# Tuning a minibinder against a bacterial reductase

The starting design was a helical minibinder of 94 residues, modelled against 3-oxoacyl-[acyl-carrier-protein] reductase from Acinetobacter.

Target sequence: MARKVLISAGGSGIGRCIAEAFLAHHDEVFVCDINAESLAQFQKAYPALHIYACDLSNHDEIKSMFSDAISKLGHIDVLVNNTGISGPTIAAEELSFADWSAVLNLNLNSTFAITQLAIPFLKQSEAGVIINMSSIAGRLGYPYRLAYATSKWGLIGFTKTLSMELGADNIRVNAILPGAVDGERVQRVLQARADVAQTSLDAVTQNALKNQSLKYFVNPKHIADLCIFLASESGCSISGQILPIDGDKQCLS

Starting design: MTREEEVNRKAREIVAEVRRDPDASMLTLRLAISEILEHAVSNGLITERQKDMLLDELEDDIEAVGGDDAAAIEAVLREQAEILAEYGIDITRS

Backbone model:
Amino acid sequence: MARKVLISAGGSGIGRCIAEAFLAHHDEVFVCDINAESLAQFQKAYPALHIYACDLSNHDEIKSMFSDAISKLGHIDVLVNNTGISGPTIAAEELSFADWSAVLNLNLNSTFAITQLAIPFLKQSEAGVIINMSSIAGRLGYPYRLAYATSKWGLIGFTKTLSMELGADNIRVNAILPGAVDGERVQRVLQARADVAQTSLDAVTQNALKNQSLKYFVNPKHIADLCIFLASESGCSISGQILPIDGDKQCLS
Amino acid sequence: MTREEEVNRKAREIVAEVRRDPDASMLTLRLAISEILEHAVSNGLITERQKDMLLDELEDDIEAVGGDDAAAIEAVLREQAEILAEYGIDITRS
Repeated sequence: MARKVLISAGGSGIGRCIAEAFLAHHDEVFVCDINAESLAQFQKAYPALHIYACDLSNHDEIKSMFSDAISKLGHIDVLVNNTGISGPTIAAEELSFADWSAVLNLNLNSTFAITQLAIPFLKQSEAGVIINMSSIAGRLGYPYRLAYATSKWGLIGFTKTLSMELGADNIRVNAILPGAVDGERVQRVLQARADVAQTSLDAVTQNALKNQSLKYFVNPKHIADLCIFLASESGCSISGQILPIDGDKQCLS
Repeated sequence: MTREEEVNRKAREIVAEVRRDPDASMLTLRLAISEILEHAVSNGLITERQKDMLLDELEDDIEAVGGDDAAAIEAVLREQAEILAEYGIDITRS
């Protein structure tokens, strides 16, 4: 049976990779994202994909998006919460309350709002799954990124608590904590650094990865594969877990 | 001066300061780009949401490039110049 999958911020980046992986498993996928053009390009490549452009910092837009998702999906088997912003880089005493609030609102409050709406429909599934995309900043300190790191740590408590509450309904809840993720753009910027420094791409790459044990960037397809595994029958005993996929990164500088 | 011209004048000033700072670090660069984006919002050139997206782009480049030596800072500045130009923010010298 095709699973019914809702993914926030699924129009690009890691979110798109996750959506593509579920589509490759012939699941019915609904993605929302603020970037309507990215969504349209994605749907052009995958005509069966459901899309919805919305600003998830706006609670009324969340409600409208969710109503459309249920009208298309009927219920939810898998919810992937992937929405987030970095916020400003600034000393804690200089961080405005408005900027602090904006980061928490998008990274935590929107995740809560979508999840709260989704729970009754996840309960209609025989094996409901929630996957919360956090970050290595959700388990490590991150100087000058107070609001961002606080929000990503907040997803840990959200995951652990909700897993306990929903376990009796056979709903599993886990968090994934990505590290430094590979991509075409990452390779472009590393090549630019190598060119400026007049050294090899390998040398700048090794330096960029010096604070992690595995000396390569995380492949975003592997993050998507972890989502597929967690949502599969083989993941049935995995709930309440905080799952780094970060090359064993030791610190954020 | 148009809104775009005012933002771009300020942006070029700020980037020039980063480039001539012998003690510049990635923190220096982060603060500089954040200031440029705040100025662009204040002048109505970009929205708060676009600022958030552009800050995400900056962090992706900084995380990817690693370190904070002069080559790393310049590499990030070059990548950011292309991204910012898509939003009408020109940090390059004309």

The binder's third helix lay along the target's Ile85–Thr89 loop and offered acidic side chains to target Arg145 and Arg185. Its second helix reached the same loop, while its fourth rested against a helical stretch of the target from Arg188 to Ala197. All structures here were predicted, and all shifts in binding were computed from them rather than measured.

Each trial altered the best design so far, called the template.

## Trial 1: Ile83→Val

Ile83→Val, in helix 4, came out level in the prediction. Both side chains only grazed target Arg185, so the missing carbon probably contributed little. The template kept isoleucine.

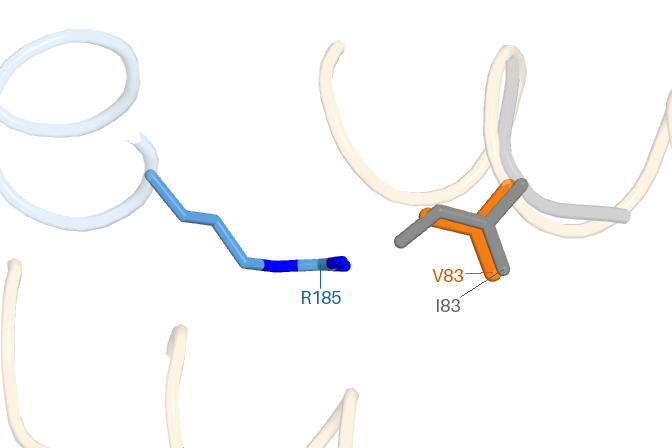
Ile83→Val near target Arg185, with the old side chain gray, the new one orange and the target blue. Each close-up shows one of several predicted models, with close polar atoms joined by dashes; some don't hold up in repeat predictions, and the text doesn't count them.

## Trial 2: Ala71→Glu

The prediction scarcely moved with Ala71→Glu, in helix 4. Glutamate rested against target Val196 and Ala197 as alanine had, without finding a partner for its charge. The change was not kept.

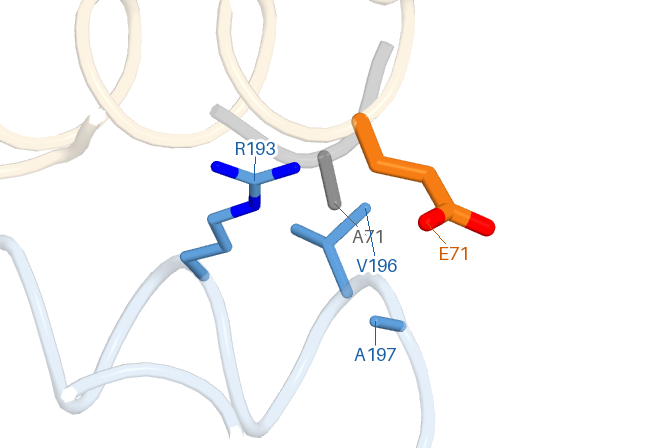
Ala71→Glu with target Arg193, Val196 and Ala197.

## Trial 3: Ser34→Gly and Asp61→Gln

Together, Ser34→Gly in helix 2 and Asp61→Gln in helix 3 came out behind in the prediction and were dropped. The variant could not be placed reliably on the target. Binder Ser34 had only brushed target Thr89, whereas Asp61 had formed a salt bridge with target Arg185 and touched Val189. Glutamine removes that charge and glycine tends to loosen helices, so either could have been responsible.

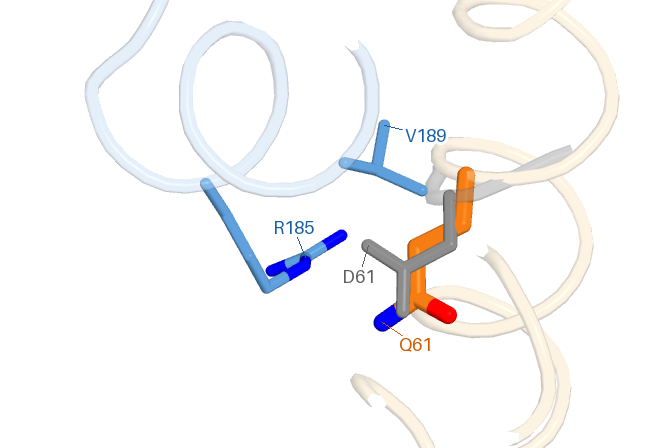
Asp61→Gln with target Arg185 and Val189.

## Trial 4: Ala64→Glu

Ala64→Glu, in helix 3, fell behind the template in the prediction. Alanine's methyl group had sat against target Val186, and with glutamate no convincing complex emerged. A long, charged side chain probably fitted poorly against this nonpolar spot. Alanine stayed.

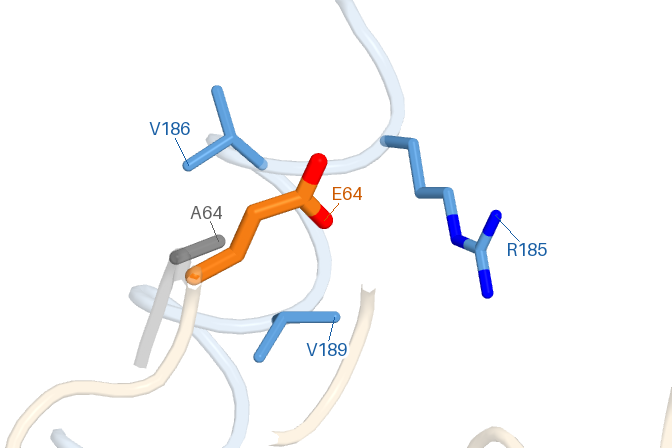
Ala64→Glu with target Arg185, Val186 and Val189.

## Trial 5: Arg30→Lys

Arg30→Lys, in helix 2, made little predicted difference and was set aside. Lysine, also long and positive, preserved the contact with target Thr89. Elsewhere, a salt bridge from binder Lys51 to target Asp99 disappeared as one from binder Glu79 to target Arg185 formed.

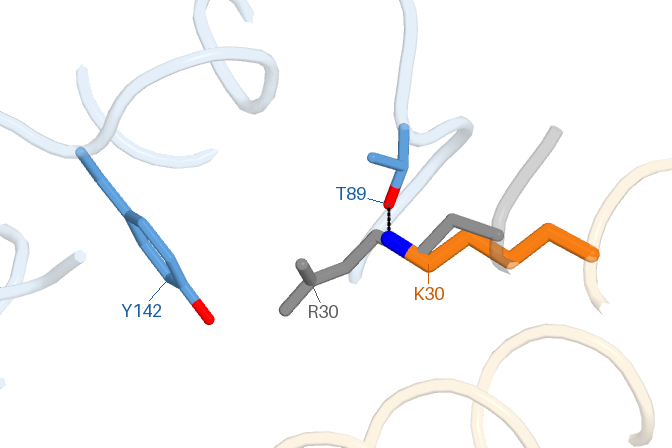
Arg30→Lys with target Thr89 and Tyr142.

## Trial 6: Leu55→Met and Glu63→Ala

With Leu55→Met and Glu63→Ala, both in helix 3, the design ran about even in the prediction. Methionine lost leucine's contact with target Gly87 and Pro88. Alanine gave up a salt bridge to target Lys249 and merely skimmed target Tyr142. Neither old interaction therefore seemed essential, and the template stood.

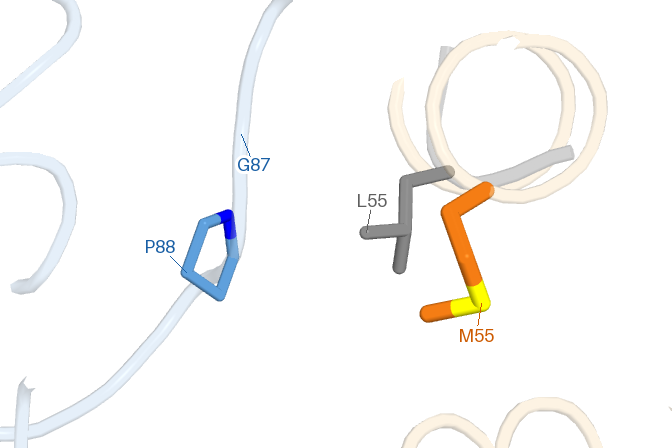
Leu55→Met with target Gly87 and Pro88.

## Trial 7: Asp56→Ser

Asp56→Ser, in helix 3, finished neither ahead nor behind in the prediction. Aspartate had lain against target Ile85 and Ser86, hydrogen bonding to the latter's backbone and side chain. Serine retained only the backbone bond, which may have been enough. The template was unchanged.

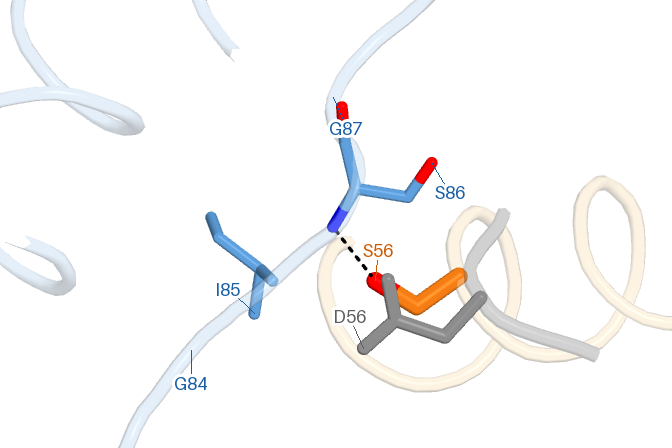
Asp56→Ser with target Gly84, Ile85, Ser86 and Gly87.

## Trial 8: Asp56→Glu and Glu63→Ile

The helix 3 pair Asp56→Glu and Glu63→Ile came out ahead in the prediction, and both entered the template. Glutamate, one carbon longer than aspartate, still touched target Ile85 and hydrogen bonded to the backbone of target Ser86 and Gly87. Isoleucine traded the salt bridge with target Lys249 for contact with target Arg145, whose side chain has a nonpolar stem. Binder Glu59 also settled against target Gly87 and Pro88, while binder Arg30 shifted from target Thr89 to Pro88. A closer fit along the loop may explain the gain, but neither change was tested alone.

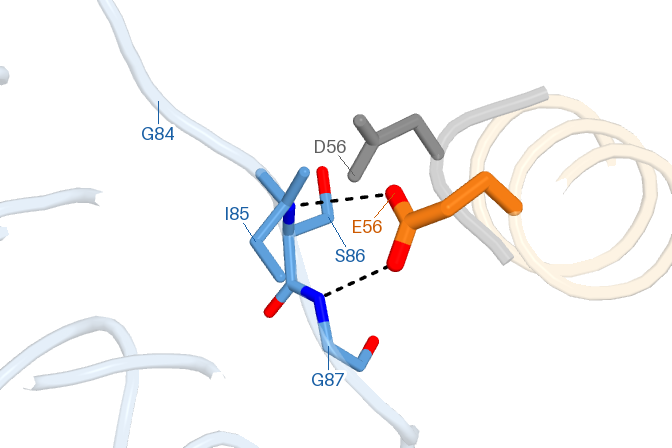
Asp56→Glu with target Gly84, Ile85, Ser86 and Gly87.

## Trial 9: Arg30→Thr

Arg30→Thr, in helix 2, moved the design ahead in the prediction and was carried forward. Where arginine had leaned on target Pro88, threonine formed a hydrogen bond with the backbone of target Thr89. Loops often leave backbone groups exposed, and a short side chain bearing a hydroxyl seemed well suited to meet one.

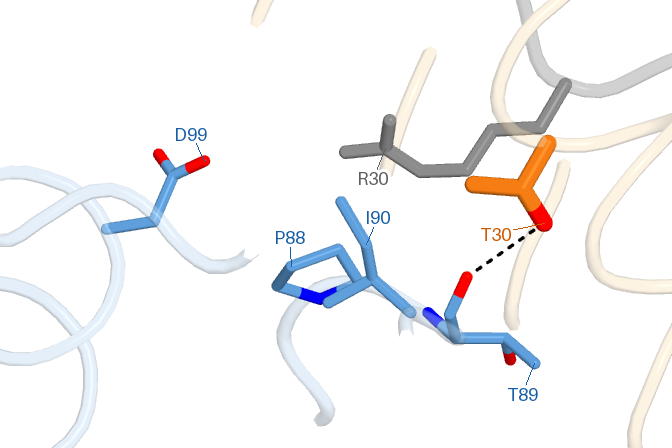
Arg30→Thr with target Pro88, Thr89, Ile90 and Asp99.

## Trial 10: Arg49→Met and Asp69→Gln

Combining Arg49→Met in helix 3 with Asp69→Gln in the following loop left the design far behind in the prediction. Its position on the target became uncertain. In the template, binder Arg49 hardly reached target Ile34, but binder Asp69 formed a salt bridge with target Arg193. Losing that pairing is a plausible cause, although the changes were not separated. Both were discarded.

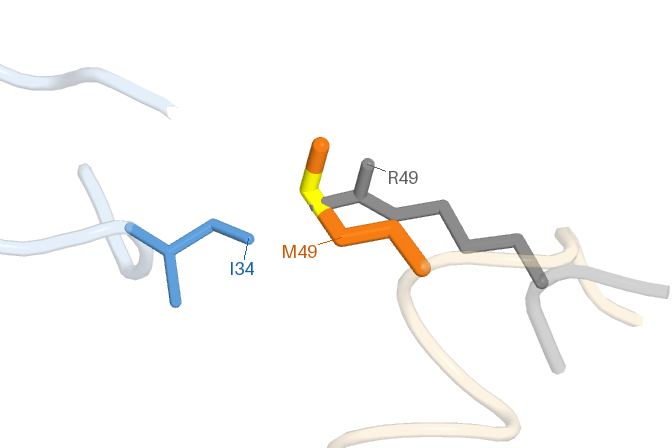
Arg49→Met with target Ile34.

## Trial 11: Ala71→Glu

Repeated on the current template, Ala71→Glu in helix 4 came out far behind in the prediction and was rejected. Contact with target Val196 and Ala197 persisted, so the local contacts do not explain the drop. Farther away, binder Glu56 lost its hydrogen bonds to the backbone of target Ser86 and Gly87, and binder Glu59 no longer nestled against target Thr89, perhaps because the binder had shifted. A change tolerated in trial 2 was thus costly in a different background.

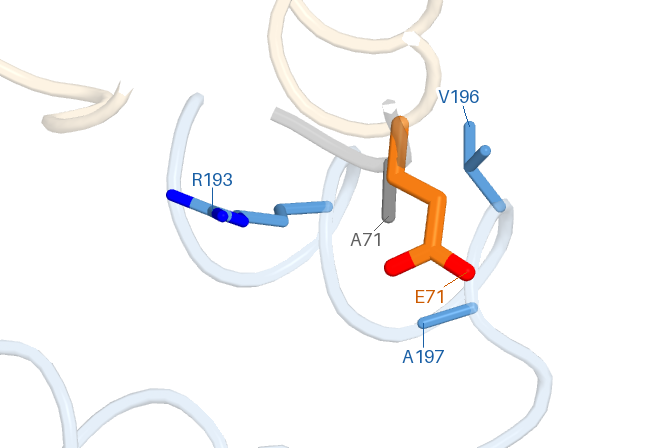
Ala71→Glu with target Arg193, Val196 and Ala197.

## Trial 12: Leu27→Gln

The prediction put Leu27→Gln, in helix 2, ahead, and the variant became the template. Leucine had touched target Thr89, Ile90 and Tyr144. Glutamine lay against target Ile90 and Ala91 and hydrogen bonded to the latter's backbone, while binder Thr30 gained contact with target Pro88. The amide probably helped by pairing with a backbone group, which leucine's side chain cannot do.

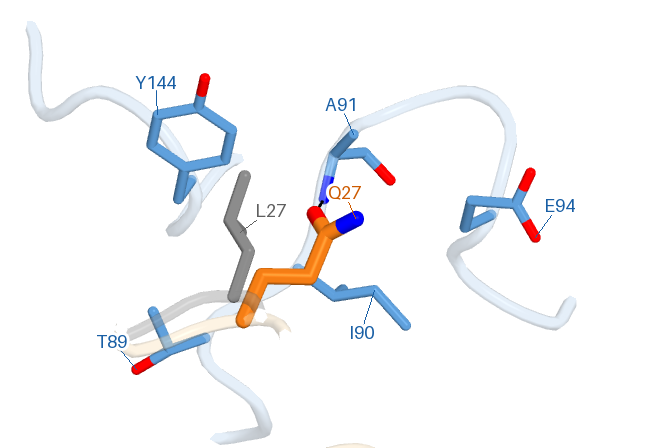
Leu27→Gln with target Thr89, Ile90, Ala91, Glu94 and Tyr144.

## Trial 13: Gly66→Lys and Glu79→Lys

Gly66→Lys, in the loop after helix 3, and Glu79→Lys, in helix 4, together landed far behind in the prediction. No dependable bound arrangement was found. The glycine backbone had hydrogen bonded to target Arg193, and the glutamate had formed a salt bridge with target Arg188 while touching Val189 and Ala192. The lysines may have been repelled by these arginines, or the loop may have needed glycine's small size and flexibility. Neither change was kept.

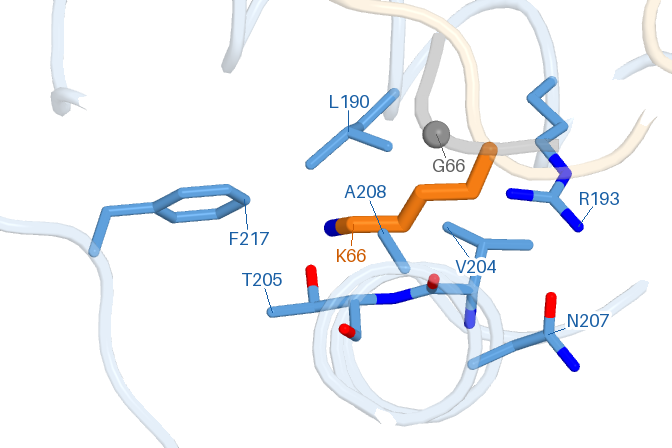
Gly66→Lys laid onto the earlier design's pose, with target residues including Leu190, Arg193, Asn207 and Ala208.

## Trial 14: Thr30→Leu

Thr30→Leu, in helix 2, came out behind in the prediction, so threonine remained. Leucine still touched target Pro88 but lost both the contact with target Thr89 and the hydrogen bond to its backbone. Binder Gln27 also ceased to rest against target Ala91. Arginine, lysine and leucine all lacked threonine's backbone bond, suggesting that it underlay threonine's advantage.

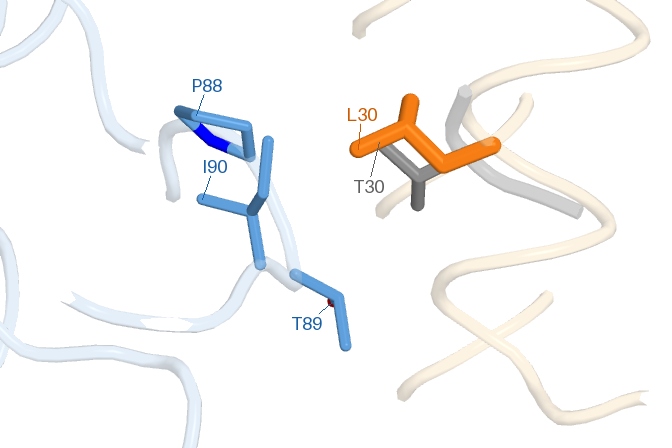
Thr30→Leu with target Pro88, Thr89 and Ile90.

## What the target wants from a binder

The best design came from trial 12. It carried Leu27→Gln, Arg30→Thr, Asp56→Glu and Glu63→Ile, and came out far ahead of the start in the prediction, with a confidently modelled interface.

Final design: MTREEEVNRKAREIVAEVRRDPDASMQTLTLAISEILEHAVSNGLITERQKDMLLEELEDDIIAVGGDDAAAIEAVLREQAEILAEYGIDITRS

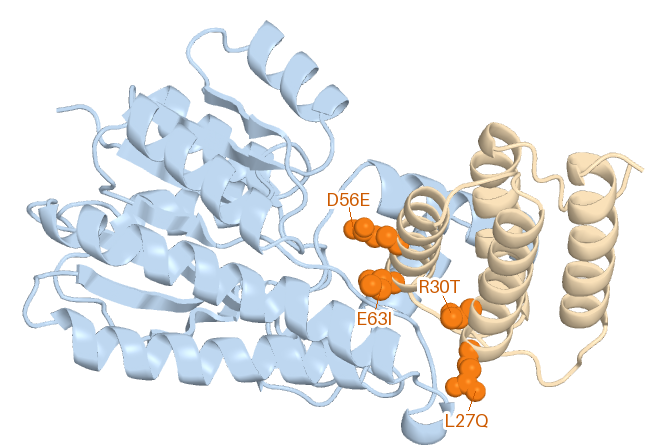
The final complex, with the target pale blue, the binder pale orange and the side chains that differ from the start as orange spheres.

Along the target's Ile85–Ala91 loop, the predictions favored polar side chains able to reach the backbone, as binder Gln27, Thr30 and Glu59 did. Binder Glu56 and Ile63 were favored as a pair, touching target Ile85 and Arg145 respectively, although the hydrogen bonds of Glu56 were absent from the final model.

The target's arginines were met by acids: binder Glu59 paired with Arg145, binder Glu57, Asp60 and Asp61 with Arg185, and binder Glu79 with Arg188. The binder's small nonpolar Ala64, Val65, Ala71 and Ala75 covered the target's helical stretch, while the backbone of binder Val65 and Gly66 held target Arg193.

The predictions disfavored leucine at binder position 30 and glutamate at 64 or, on the improved template, at 71. They also argued for keeping the acids at binder positions 61, 69 and 79, though each was replaced only alongside another change.